Nanobody edits at the interface with a Shimwellia cupin domain protein

The target is a cupin domain protein from Shimwellia: MKRPDYIKHWHVLEGPDNAGYPGSDEKFAISTPVARHVGLRRLGVSHIRLPPGRRTSYPYAQSSDELYIYVLEGYPQVWVNGSLHELSPGDSVGFVPGTGLCHTFLNNTAEDVRFLVVEEPPHPDNRTYFPLNPGYAATRHDRWIDHPPQFFGAHDGKPDQLKKPRR

The starting nanobody, numbered sequentially rather than by an antibody scheme, is: QVQLQESGGGLVQAGGSLRLSCVASGRSIADFLMVWFRQAPGKERKFVAAIGVFSTKYAESVKGRFTISRDNAKNTVHLQMNSLKPEDTAVYYCHSLTGFLQAEYWGKGTQVTVSS

All structures here are computed models, and the binding outcomes drawn from them are predictions, not measurements.

The first trial makes F54W in the binder's CDR2, where the phenylalanine rests against target R42 and P121. Computed binding goes up sharply, and this design becomes the reference, the running best on which edits are made. The tryptophan keeps only the R42 contact, and its broader ring may suit the arginine better, though contacts also shift elsewhere.

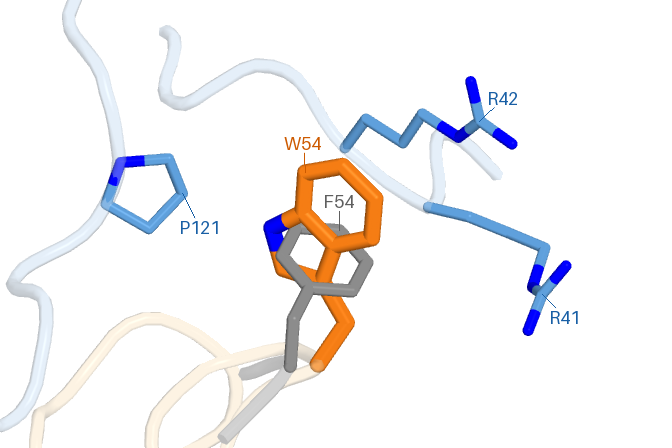
F54W near target R41, R42 and P121, with the old side chain gray, the new one orange and target residues blue. These views use one predicted model apiece and draw its polar contacts as dashes; the text counts only contacts that most of the models share.

Next, T98E changes a CDR3 threonine that only grazes target P122. The edit is predicted to boost binding and joins the reference. The glutamate hydrogen-bonds to target S31, probably thanks to its longer reach, while binder G26 and R27 gain contact with target N18.

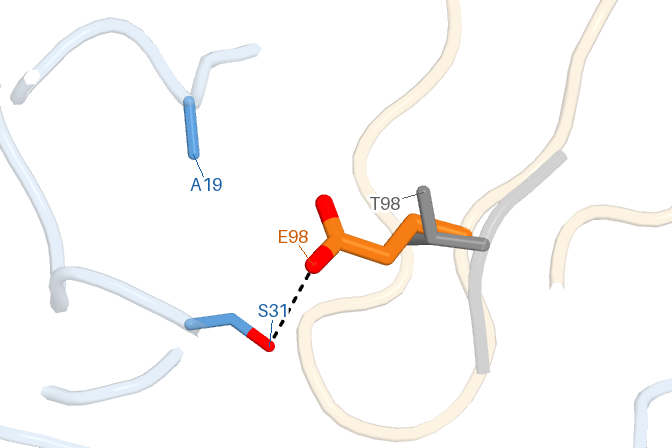
T98E with target A19 and S31.

S55T adds a methyl group to a CDR2 serine at the fringe of target H123 and P124. Predicted affinity is about the same, so the reference stands. Threonine sits more snugly against both residues, apparently to little benefit.

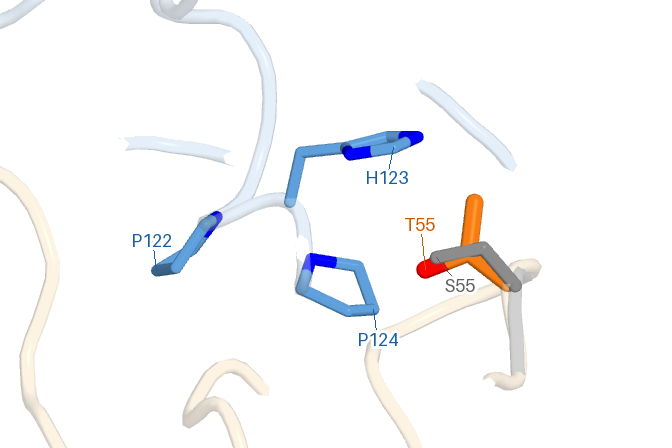
S55T beside target P122, H123 and P124.

In CDR1, A30E replaces an alanine lying against target R36. Computed binding holds level, and the edit is set aside. The glutamate keeps that contact and hydrogen-bonds to target H37, which may only repay the cost of displacing water from its charge.

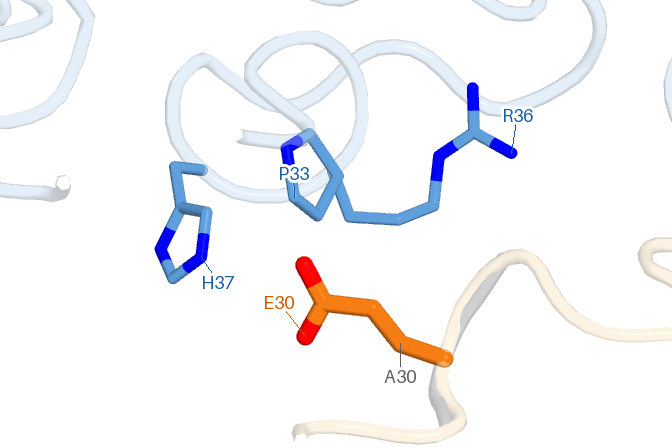
A30E with target P33, R36 and H37.

D31Y/V53I/S55R spans CDR1 and CDR2. Binder D31 touches target P33 and forms a salt bridge with R36, binder V53 meets target R36 and P121, and binder S55 skims target H123 and P124. The modelled interface deteriorates severely. The tyrosine lies against target A35, R36 and G44, the isoleucine against R41, P121 and P122, and the arginine against H123 and P124. Losing the salt bridge is a plausible cause, but the three edits cannot be separated.

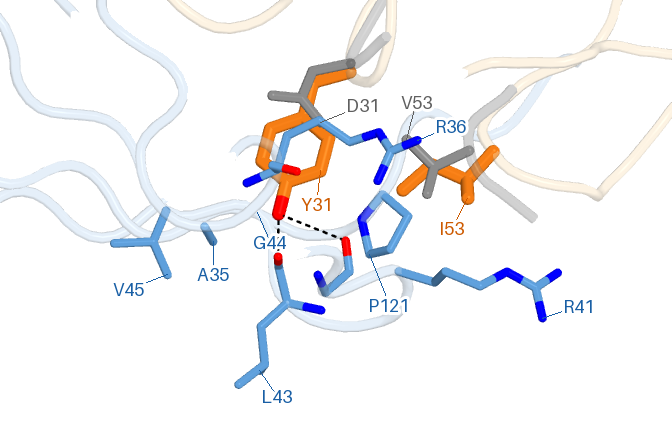
D31Y/V53I among target A35, R36, R41, L43, G44 and P121.

L97D puts an acid in place of a CDR3 leucine loosely touching target P122, R140 and D142. Predicted affinity is far lower. Although the aspartate forms a salt bridge with target R140, CDR1 loses contacts with target N18 and P33. A charge may be costly here, especially near the target's acidic D142.

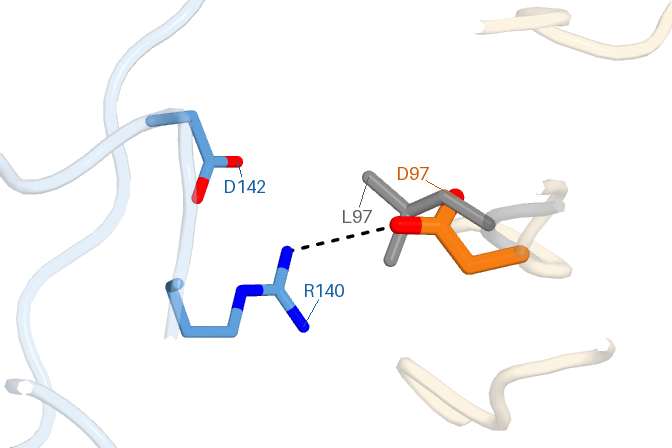
L97D with target R140 and D142.

W54F restores the starting residue in CDR2, where the reference's tryptophan now both touches target R42 and hydrogen-bonds to its backbone. The reversal is computed to be unfavorable, so W54 stays. Phenylalanine still meets R42 but has no ring NH to donate, suggesting that this bond is part of tryptophan's advantage.

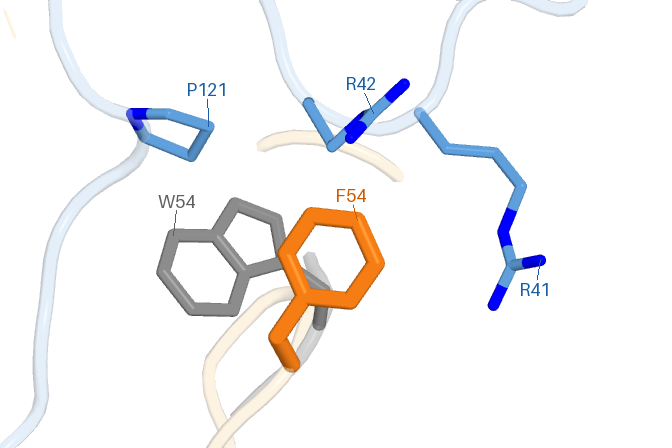
W54F near target R41, R42 and P121.

L33R alters a CDR1 leucine lying along target P122, H123 and P124. Computed binding goes down steeply. The arginine makes a salt bridge with target D142 and a hydrogen bond to the N126 backbone, but also comes close to target R140. Repulsion there, together with lost CDR1 contacts at target N18 and P33, may outweigh the new bonds.

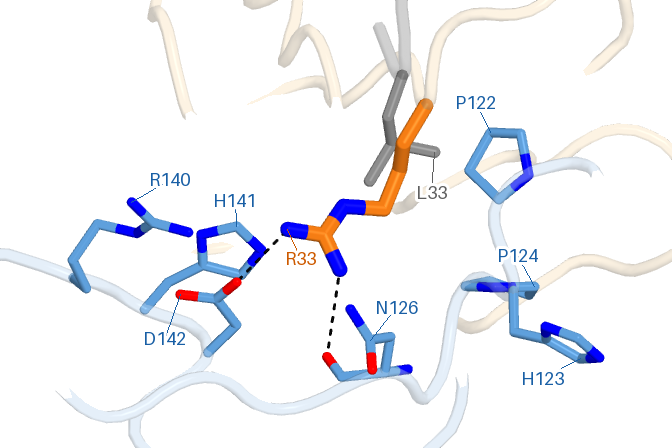
L33R among target P122, H123, P124, N126, R140 and D142.

G99R gives a side chain to a CDR3 glycine in faint contact with target Y60, E119 and P122. This is predicted to diminish binding. The arginine pairs with target E119, but binder F100 loses its backbone hydrogen bond to that residue and binder E98 loses its bond to target S31. The added bulk seems to unseat the loop.

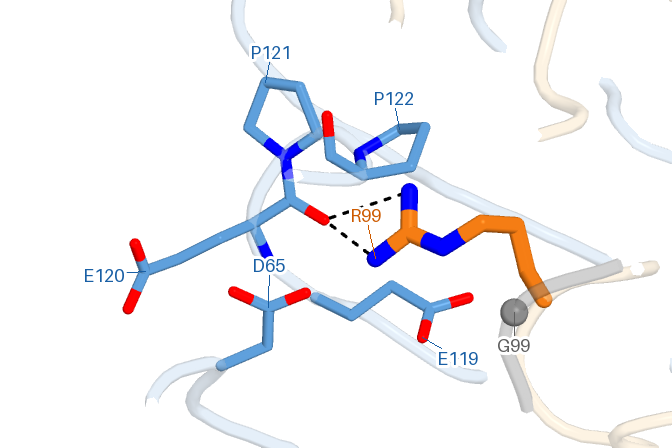
G99R with target E119, E120, P121 and P122.

G99W places an aromatic ring at the same lightly engaged glycine. The modelled interface deteriorates greatly. Tryptophan presses against target G44, E119 and P122, and binder E98 again lets go of target S31. With two chemically different large residues disfavored, the position probably needs glycine's small size or backbone freedom.

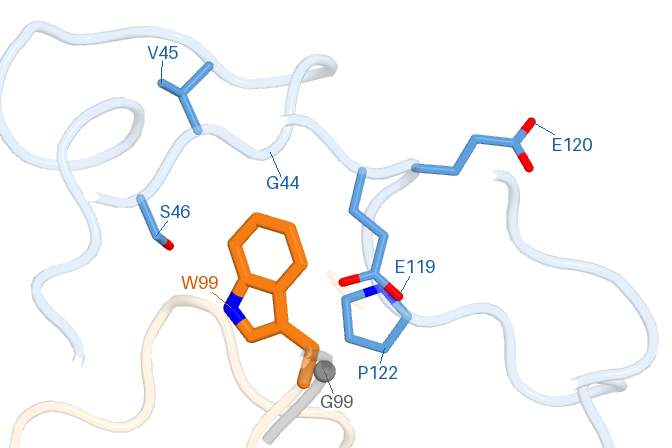
G99W near target G44, S46, E119 and P122.

G26Y/S55N/E104M edits all three CDRs. Binder G26 bonds through its backbone to target N18, S55 brushes target H123 and P124, and E104 rests on target P22 and Y136. Predicted affinity is lower. The tyrosine keeps the backbone bond, the asparagine hardly engages, and the methionine shifts to target R140, H141 and D142. Binder E98 and F100 lose their bonds to target S31 and E119, which may explain the decline without pointing to one edit.

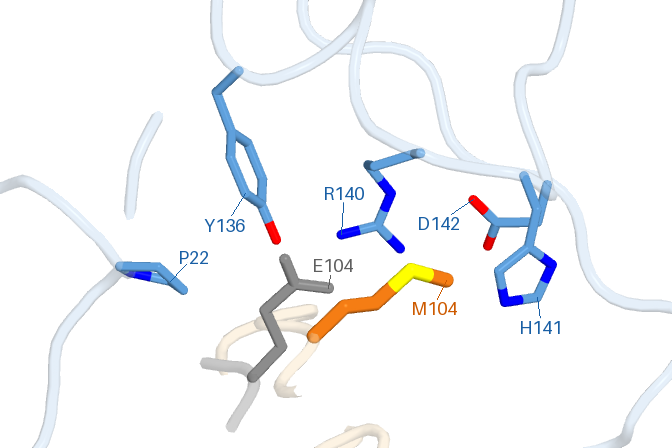
E104M with target P22, Y136, R140, H141 and D142.

G26I/E98Y/Y105F changes three binder residues that hydrogen-bond to target N18, S31 and the G20 backbone, respectively. The combination is computed to be unfavorable. The new tyrosine bonds to target S31 and S46, but the isoleucine trades its bond for contact with target P16, and the phenylalanine, lacking a hydroxyl, has no steady partner. The two lost bonds could be responsible, though no edit is tested alone.

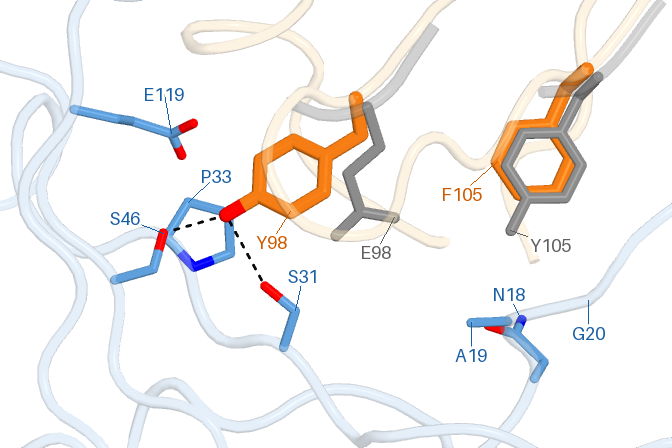
E98Y/Y105F near target G20, S31, P33 and S46.

S55T/E98Q/F100L combines the earlier threonine edit with two in CDR3. Binder E98 bonds to target S31, and F100 sits in a pocket of target I48, T56, L67, I69, F105 and V117. Computed binding goes down. Of that lining the leucine reaches only I48, while the glutamine loses S31 and the threonine just skims target P124. Since S55T alone is neutral, the CDR3 edits are the likelier cause, perhaps through an underfilled pocket.

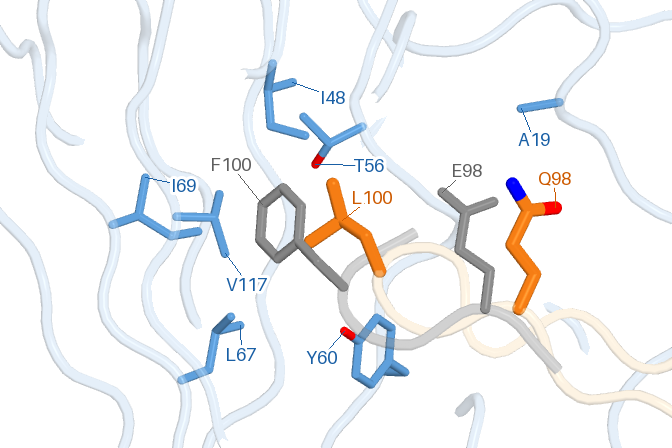
E98Q/F100L with target A19, I48, T56, Y60, L67, I69 and V117.

A30E/F32N/E104Q is made on a reference still carrying only F54W/T98E. Binder A30 touches target R36, F32 in CDR1 has no steady target contact, and E104 in CDR3 meets target P22 and Y136. The modelled interface improves, and all three edits enter the reference. E30 hydrogen-bonds to target H37, Q104 keeps its predecessor's contacts and adds a bond to target T139, and N32 stays unengaged. Binder H95 also gains a bond to target H141. A30E alone changes little, so the gain probably involves one of the other edits or the combination.

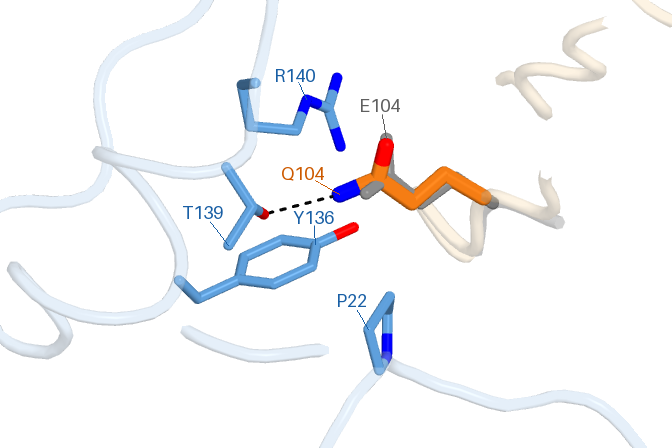
E104Q with target P22, Y136, T139 and R140.

G26S replaces the CDR1 glycine whose backbone bonds to target N18. Predicted affinity is essentially unchanged, and the reference keeps glycine. Serine makes the same bond, which requires no side chain.

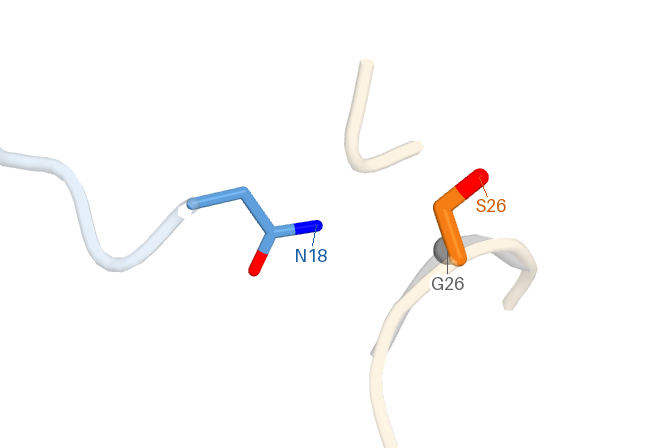
G26S beside target N18.

A103L enlarges a CDR3 alanine in light contact with target A19, G20, Y21 and Y136. The edit is computed to be about neutral and is not kept. Leucine fits more closely against the first three, but binder L97, Q104 and Y105 lose contacts with target R140, P22 and G20, possibly cancelling the gain.

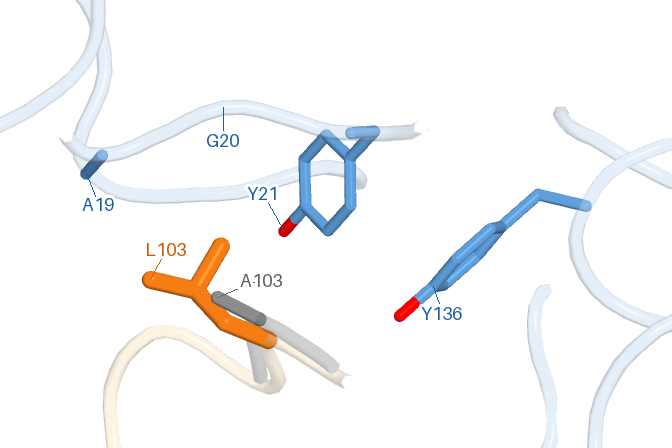
A103L with target A19, G20, Y21 and Y136.

The best design overall carries A30E/F32N/F54W/T98E/E104Q, with a confidently modelled interface and much higher predicted affinity than the start: QVQLQESGGGLVQAGGSLRLSCVASGRSIEDNLMVWFRQAPGKERKFVAAIGVWSTKYAESVKGRFTISRDNAKNTVHLQMNSLKPEDTAVYYCHSLEGFLQAQYWGKGTQVTVSS

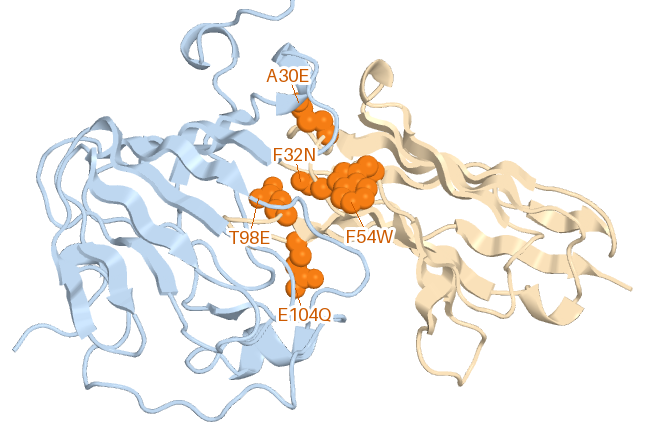
The final complex, with the target pale blue, the binder pale orange and side chains that differ from the start as orange spheres.

The predictions favor a binder whose CDR3 fills the target's hydrophobic pocket with an aromatic F100, held by backbone bonds to target Y60 and E119. Binder L101 and Q102 extend this core, though neither is varied. Nearby, the models prefer leucine at 97, glycine at 99 and glutamate at 98, although that glutamate's bond to target S31 is not among the final design's steady contacts. Polar groups on binder Q104 and Y105 reach target T139 and G20. Outside CDR3, the favored pattern is tryptophan at 54 against target R42, leucine at 33 along target P122 to P124, and probably an acid at 31 facing target R36. Small changes at binder 26 and 55, or leucine at 103, offer little. The edits to avoid are large side chains at 99, aspartate at 97 and arginine at 33, all of which lower predicted affinity, even where they add a salt bridge.